Client: The surface to be covered belongs to a response regulatory domain-containing protein from Verrucomicrobiota. It is made of helices and the loops beside them, with oily patches set among charged side chains. Here are the sequences, numbered along each chain.
Target: MQRYTDQPATLDVSDLLPEISLPMEKRTVLLLEDDHEFQSIMNEFLSSHGFKVVSVQNGVEGVHEILASDFEVILCDMMMPTLPGDMFFRAVERMRPHLCNRFIFMTGHRGNPKVNDFIRGVNGTILSKPFHVDDLLEMIAFVQVRTAVN
Starting binder, 94 residues: QTYNMRFPADIDKAEFKEIKKALAEIFEDNDSEGVKVKEYDDGSLELSAYYYADDDDDDDDDDDDDDDGEVLLTIYLYEDDGEFYIEWETEPRQ

Modelled complex:
């Protein structure tokens, strides 16, 4: 009785091509936000949608994290008082330049013109507060597509 | 308030030197007021600059009760006992 030897088996491609699923990121998001309540809400929301969230409260902690791990998306609040978001982005630009196109810059209502000029100058993606969670998910998807093609 | 973080254990001395160089260049290239970059004899690096909290041009936070105006940010990068550290503090300018 040779049922197993006579049937063509379906090849599991993952068994033959282990590098095909060597993701540098694991659907991880770095969140830079100094407001504890907003940070907690964002963490809970993103986690419920399958993201692993690493949260920091300022750009100095952000520098530490980008040196320790890779991230698929970086949500950067430009209104942070410790190492402002523009200086954090420039640090990433020098130390981990492949992360630069993974930024979503969060700004306040209409934002500061100096901040807006910076973001335009680096072709940054802007998410203006307040925002709907659907807009956040759309922006994350946009960044994921952009960085998967590049 | 003073905060301290240890870099990951796999950071070596050459990479720490590159981190110090990157942050020094960022501070030196920044047009913020009062930029200071100082390297000490032991290889530690001190970086400082005044920043404004730019949380809101929302018009009518007008009286600046939470305007933390100029804030002095100071960052220290140093080695201690074979480990690498970043330390920072902020204080309002008086």
């Amino acid at each position: 009785m040779q049922r197993y030897t006579d049937q063509p088996a379906t090849l599991d491609v993952s068994d033959l091509l282990p590098e095909i699923s060597l993701p540098m990121e694991k659907r991880t998001v770095l969140l830079l936000e100094d407001d504890h309540e907003f940070q907690s809400i964002m963490n809970e929301f993103l986690s419920s949608h399958g993201f692993k969230v690493v949260s920091v409260q300022n750009g100095v902690e952000g520098v530490h994290e980008i040196l320790a791990s890779d991230f698929e998306v970086i949500l950067c609040d430009m209104m942070m008082p410790t190492l402002p978001g523009d200086m954090f982005f420039r640090a990433v630009e020098r130390m981990r330049p492949h992360l630069c196109n993974r930024f979503i810059f969060m700004t306040g209502h209409r934002g500061n013109p100096k901040v807006n000029d910076f973001i335009r100058g680096v072709n940054g993606t802007i998410l203006s507060k307040p925002f709907h969670v659907d807009d956040l998910l759309e922006m994350i998807a946009f960044v994921q597509v952009r960085t998967a093609v590049n | 308030q003073t905060y301290n973080m240890r870099f990951p254990a796999d950071i070596d001395k050459a990479e720490f030197k590159e981190i110090k160089k990157a942050l020094a260049e960022i501070f030196e290239d920044n047009d913020s007021e009062g930029v200071k970059v100082k390297e000490y004899d032991d290889g530690s690096l001190e970086l400082s600059a005044y920043y404004y909290a730019d949380d809101d041009d929302d018009d009518d936070d007008d009286d600046d009760d939470d305007d933390d105006g100029e804030v002095l940010l100071t960052i220290y990068l140093y080695e201690d006992d074979g480990e690498f550290y970043i330390e920072w503090e902020t204080e309002p300018r008086q």
How does the binder sit there?

Consultant: Its first helix does much of the work. Ile19, Ile26 and Phe27 cover oily parts of the target around Leu67, Leu83, Met87 and Met95, while Glu15 pairs with the target's Arg96 and Glu25 with its Arg94. The binder's strands cover the target's Val60, Glu61 and His64. The structures are computed, and so is every verdict on whether a mutation helps, hurts or does nothing; none of it is measured.

Client: Step one combines M5F, E25D, N30D and D56G. Met5, on the first strand, rests on the target's Glu61 and His64; Glu25, on the helix, pairs with Arg94; Asn30, in a loop, touches Met87; Asp56, in another loop, only grazes Met79. Better binder, worse binder, or equivalent?

Consultant: Worse binder, by a wide margin, is the prediction, so the starting design remains the working design. The model can't place this variant reliably, so its new contacts are unknown. One possible factor is that Asp is shorter than Glu and may not reach Arg94 as well, but the four mutations can't be separated.

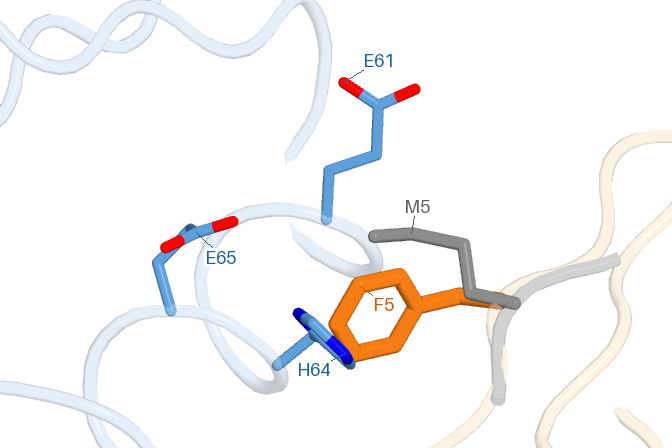
M5F, with the old side chain in gray, the new one in orange and the target's Glu61, His64 and Glu65 in blue, laid onto the earlier design's pose. Throughout, dashed lines are the polar contacts of just the one model drawn; some don't hold up in repeat predictions, and the text doesn't count them.

Client: Next, F7Y, E15K and I26K. Phe7, on the first strand, covers the target's His64 and Leu67. On the helix, Glu15 pairs with Arg96, and Ile26 nestles among Met87, Arg90, Ala91 and Arg94. How would these change the binder's engagement with the target?

Consultant: They are predicted to weaken it greatly, and the working design is unchanged. Again no dependable placement emerges. A likely reason is charge: both new lysines would face target arginines, and like charges repel.

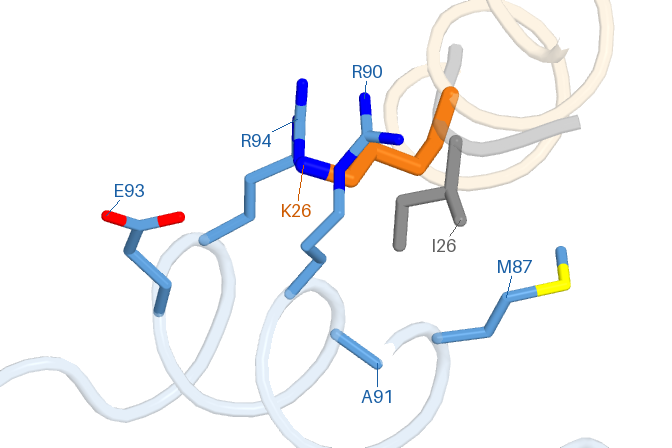
I26K beside the target's Met87, Arg90, Ala91, Glu93 and Arg94, laid onto the earlier design's pose.

Client: Suppose the working design acquires I26Q, D56Y and I75V. Ile26 has the contacts just described, Asp56 grazes the target's Met79, and Ile75, on the fourth strand, covers Val60. Which way would binding move?

Consultant: Downward, and far, by the model's estimate. The mutations are not kept, and the new contacts can't be read with confidence. Gln is polar where Ile is oily, which probably suits the spot by Met87 and Ala91 less well, though the other two changes may share the blame.

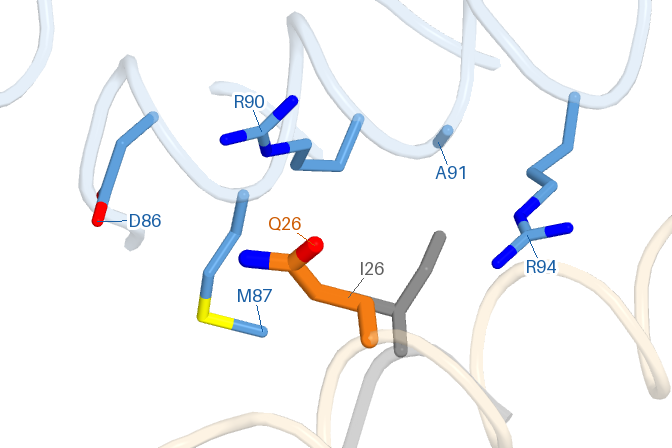
I26Q beside the target's Asp86, Met87, Arg90, Ala91 and Arg94.

Client: Now a single mutation, F27M. Phe27, on the helix, sits against the target's Leu83 and Met87. Does the variant outperform the working design?

Consultant: No, it is predicted to underperform, plainly though not drastically, so Phe27 stays. The variant's contacts are uncertain. Met is oily too but has no aromatic ring, so the broad, flat face of Phe may be what matters here. With only one change made, the loss belongs to this position.

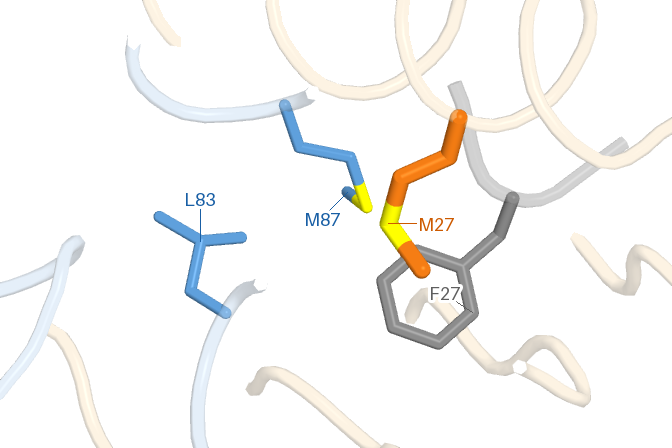
F27M beside the target's Leu83 and Met87.

Client: E15R, A22T, I26G and D56L come together. Glu15 pairs with the target's Arg96, Ala22 lies on the helix against Arg94 and Met95, Ile26 fills its place around Met87 and Ala91, and Asp56 grazes Met79. Do they compromise binding?

Consultant: Yes, severely, according to the prediction, and the working design stands. The model is unsure where the new side chains go. E15R would set Arg against Arg96, a likely source of repulsion, but I26G also strips away a whole side chain, and the step can't tell them apart.

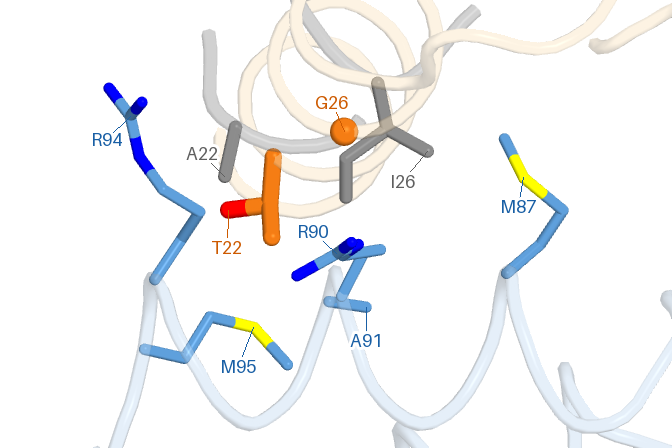
I26G and A22T beside the target's Met87, Arg90, Ala91, Arg94 and Met95.

Client: Then A22G, N30I, Y51D and D55F. Ala22 touches the target's Arg94 and Met95, Asn30 touches Met87, Tyr51 on the third strand covers Pro84, and Asp55, in a loop, skims Met79. Could they weaken the interaction?

Consultant: Yes, the model expects them to weaken it a great deal, and none is adopted. No new contacts can be trusted. Gly tends to loosen helices, so A22G may contribute, but nothing here isolates it.

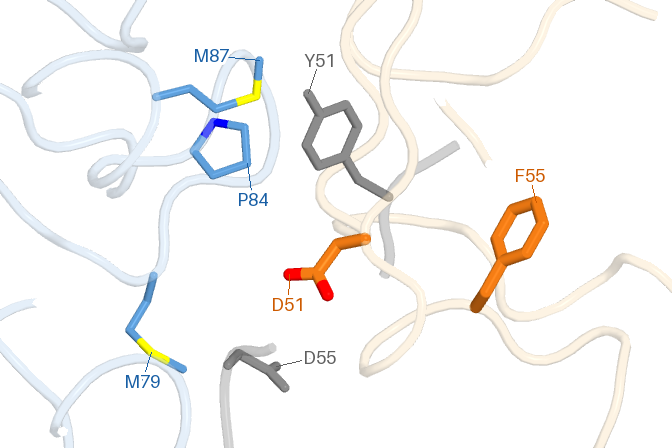
Y51D and D55F beside the target's Met79, Pro84 and Met87, laid onto the earlier design's pose.

Client: Another single mutation, I19L. Ile19, mid-helix, rests on the target's Leu67 and Met95. Better, worse, or equivalent?

Consultant: Better, and by a wide margin, is the prediction, so Leu19 enters the working design. It keeps Leu67 and Met95 and adds the target's Val63. Glu18 now also touches Met95, while Ile26 loses its contact with Arg94. Leu and Ile are equally oily and equal in size, so the difference probably lies in the shape of the side chain.

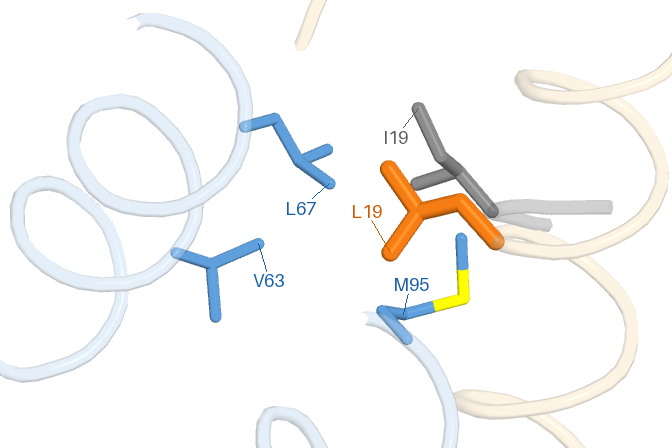
I19L beside the target's Val63, Leu67 and Met95.

Client: On that design, F7Y, A22K and Y51P. Phe7 covers the target's His64 and Leu67, and Ala22 touches Arg94. Tyr51 lies against Pro81, with hydrogen bonds to that residue's backbone and to Thr82. How would engagement change?

Consultant: It is predicted to weaken severely, and the design with Leu19 carries on. The variant can't be placed reliably. A22K would bring a positive charge close to Arg94, which may repel it, though the other two changes are not cleared.

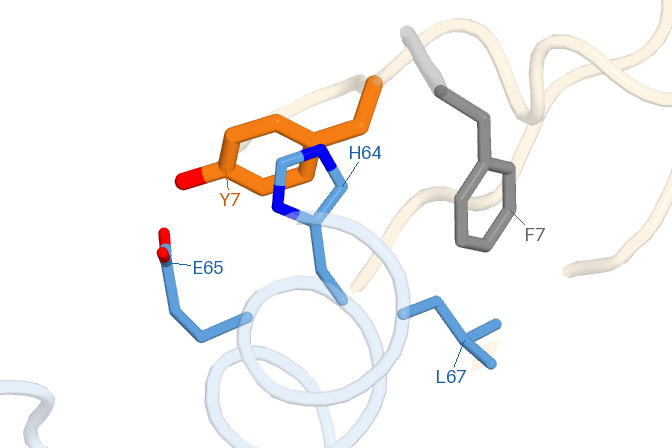
F7Y beside the target's His64, Glu65 and Leu67, laid onto the earlier design's pose.

Client: If the working design takes on N30G, A53H and W88Y, which direction would binding move? Asn30 touches the target's Met87, Ala53 in its loop just reaches Pro81, and Trp88, on the fifth strand, covers Val60 and Glu61.

Consultant: Upward, the model predicts, by a clear margin, and all three are carried forward. Tyr88 keeps Val60 and Glu61, adds contact with Asn58, and hydrogen-bonds to Asn58 and Glu61. Gly30 and His53 make no lasting contact. Tyr51 gives up Pro81 for Met87, and Leu73 gains Val60. Tyr's hydroxyl group, which suits polar neighbors, may explain part of the gain, but the three arrived together.

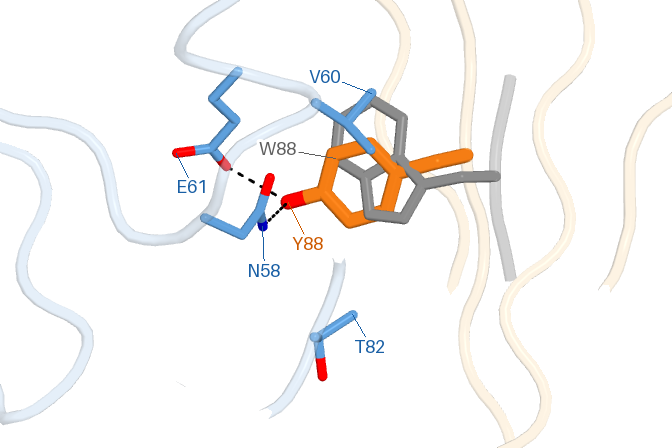
W88Y beside the target's Asn58, Val60, Glu61 and Thr82.

Client: Next come F7L, P8V, E18K and D54H. Phe7 covers the target's His64 and Leu67, Pro8 beside it touches Ala68, Glu18 on the helix touches Met95, and Asp54, in a loop, skims Asn112. Does this variant outperform the working design?

Consultant: Yes, it is predicted to, by a clear margin, and all four are kept. Leu7 now covers Glu61 and His64, and Val8 makes a backbone hydrogen bond to His64. Lys18 still rests on Met95, and His54 merely skims Met79. Pro restricts backbone hydrogen bonding and Val does not, which may help, but the gain can't be assigned to one mutation.

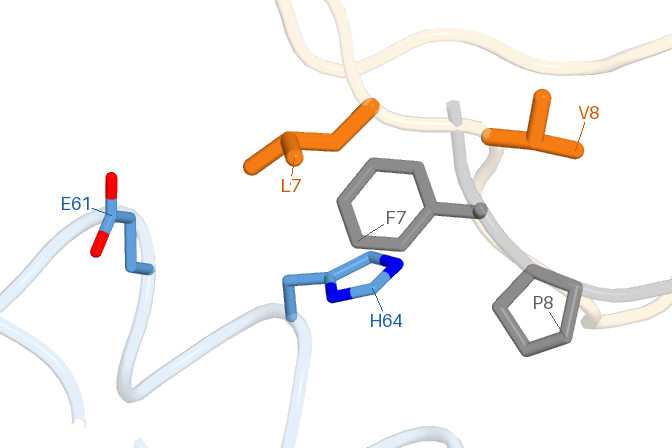
F7L and P8V beside the target's Glu61 and His64, with the old binder laid onto the new pose.

Client: Y51L alone. Tyr51 now covers the target's Pro84 and Met87. Does the mutation compromise binding?

Consultant: No, binding is predicted to stay about the same, so Tyr51 is left in place. Leu51 keeps Pro84 and loses Met87. An oily side chain of either kind seems to serve beside Pro84.

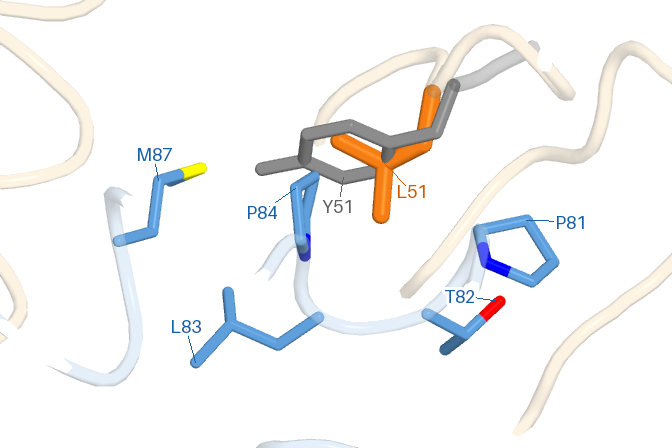
Y51L beside the target's Pro81, Thr82, Leu83, Pro84 and Met87.

Client: M5K, D56E and V71Y. Met5 lightly meets the target's Glu61, Asp56 has no lasting contact, and Val71, on the fourth strand, brushes Thr82. Could they weaken the interaction?

Consultant: Unlikely; the model expects similar binding, and the working design is retained. Lys5 forms a salt bridge with Glu61, as opposite charges can. Glu56 only skims Met79, His109, Gly111 and Asn112, and Tyr71 touches nothing steadily. Meanwhile Tyr51 swaps Pro84 and Met87 for Thr82, and Leu73 loses Val60, so gains and losses may cancel.

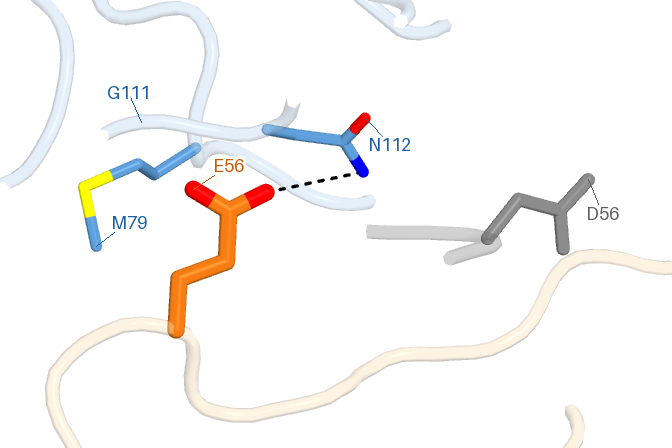
D56E beside the target's Met79, Gly111 and Asn112, with the old binder laid onto the new pose.

Client: H54Y alone. His54, in its loop, only skims the target's Met79. Better, worse, or equivalent?

Consultant: Equivalent, as predicted, so His54 remains. Tyr54 does settle against Met79 and Asn112, as a larger side chain might, yet the extra contact brings no predicted gain. The contacts don't explain why.

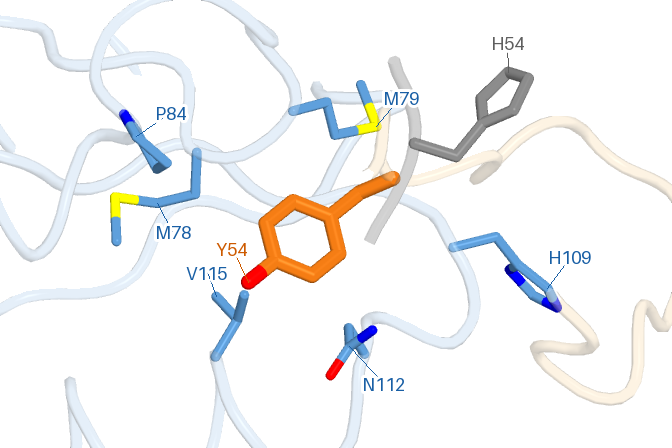
H54Y beside the target's Met78, Met79, Pro84, His109, Asn112 and Val115.

Client: I26Y, D56E, D57I and Y88F. Ile26 holds the target's Met87, Arg90, Ala91 and Arg94. Tyr88 touches Asn58, Val60 and Glu61, with hydrogen bonds to the first and last. Asp56 and Asp57 have no lasting contact. How would engagement change?

Consultant: It is predicted to weaken greatly, and the working design is unaltered. The whole binder adopts a different pose. Tyr26 moves to Glu61, His64 and Glu65, bonding to Glu65, and Phe88 lies on Val60, Val63 and Met95. Positions 56 and 57 still touch nothing steadily. Phe has no hydroxyl group, so the bonds to Asn58 and Glu61 are gone, a plausible part of the loss.

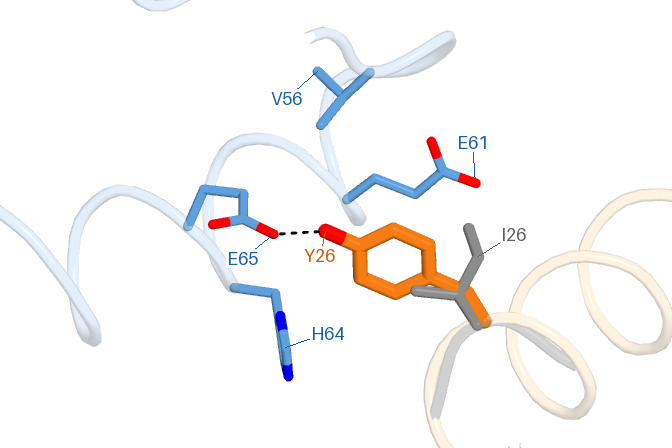
I26Y beside the target's Val56, Glu61, His64 and Glu65, with the old binder laid onto the new pose.

Client: Say the working design gains K18L, E25W, D55T and D57F. Lys18 rests on the target's Met95, Glu25 pairs with Arg94, and the two aspartates have no lasting contact. Which way does binding go?

Consultant: Downward, and steeply, in the prediction, so these are dropped. Leu18 loses Met95 and just reaches Leu67. Trp25 still lies against Arg94 but has no charge to pair with it, a likely cost. Thr55 skims Met79, and Phe57 finds nothing. Elsewhere, Phe27 loses Leu83 and Leu73 loses Val60, while His54 gains Met79 and Tyr88 gains Thr82.

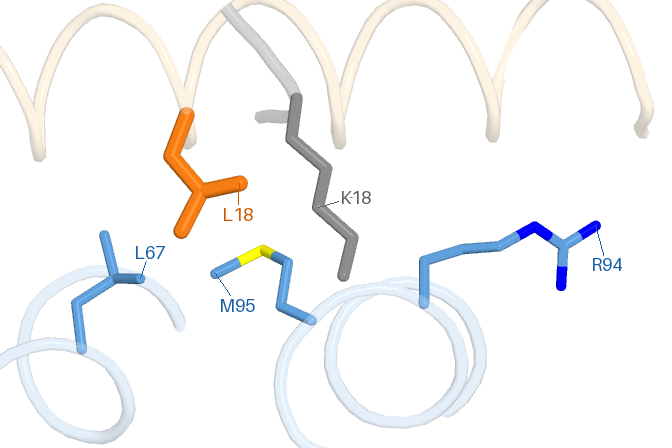
K18L beside the target's Leu67, Arg94 and Met95.

Client: V8L, E15F and L19M. Val8 makes its backbone hydrogen bond to the target's His64, Glu15 pairs with Arg96, and Leu19 covers Leu67 and Met95. Does this variant outperform the working design?

Consultant: No, it is predicted to fall far short, and it is not adopted. The pose shifts. Leu8 loses the bond and only grazes His64, Phe15 turns to Leu67, and Met19 touches Val63, Leu67 and Met95. Asp29 gains a salt bridge with Arg94. Phe carries no charge, so the pairing with Arg96 is lost, which may matter most, though the step doesn't prove it.

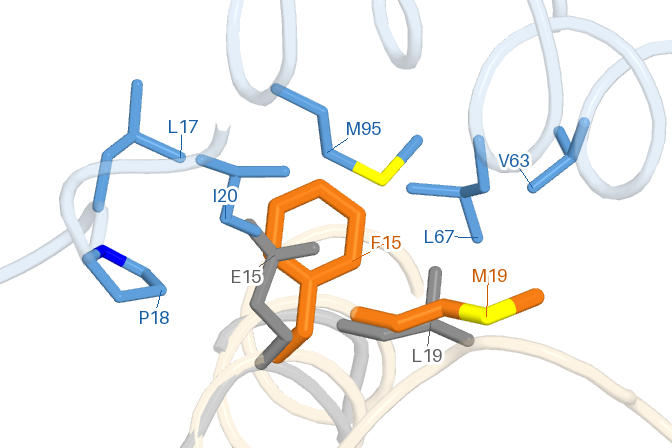
L19M and E15F beside the target's Leu17, Pro18, Ile20, Val63, Leu67 and Met95, with the old binder laid onto the new pose.

Client: So which design is the overall best?

Consultant: The one completed by F7L, P8V, E18K and D54H, which also carries I19L, N30G, A53H and W88Y. It is predicted to bind far better than the start.
Final binder: QTYNMRLVADIDKAEFKKLKKALAEIFEDGDSEGVKVKEYDDGSLELSAYYYHHDDDDDDDDDDDDDDGEVLLTIYLYEDDGEFYIEYETEPRQ

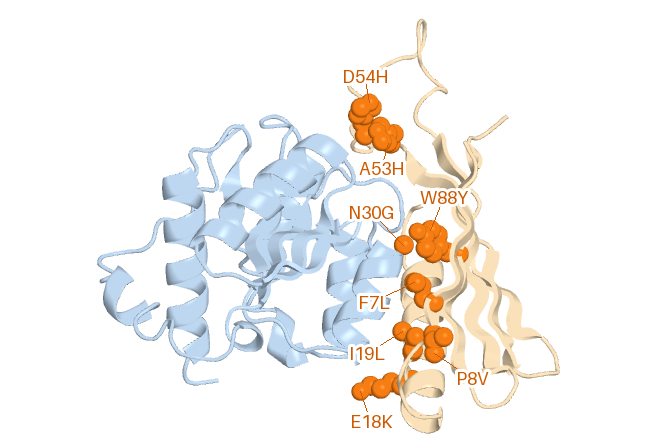
The whole final complex, target in pale blue and binder in pale orange, with the side chains that differ from the start as orange spheres.

Client: What does this target want from a binder?

Consultant: The predictions favor a helix with an oily face and acidic edges. The clearest lessons come from single mutations: Leu is preferred to Ile at 19, and Phe to Met at 27. Ile26 looks important, since every step replacing it, with Lys, Gln, Gly or Tyr, is predicted to fare far worse, but always in company. The same doubt applies to Glu15 and Glu25, which face Arg96 and Arg94: avoid positive charge at 15, and keep Glu at both. Small Ala22 also seems best left alone, again with that doubt.

On the strands, the predictions favor Tyr at 88, for polar contact with Asn58 and Glu61, and Leu7 with Val8 near His64, though each arrived with other changes. Position 51 accepts Tyr or Leu; Asp and Pro appear there only in losing groups. Position 54 tolerates His or Tyr, so added contact in that loop is no promise of a better predicted result.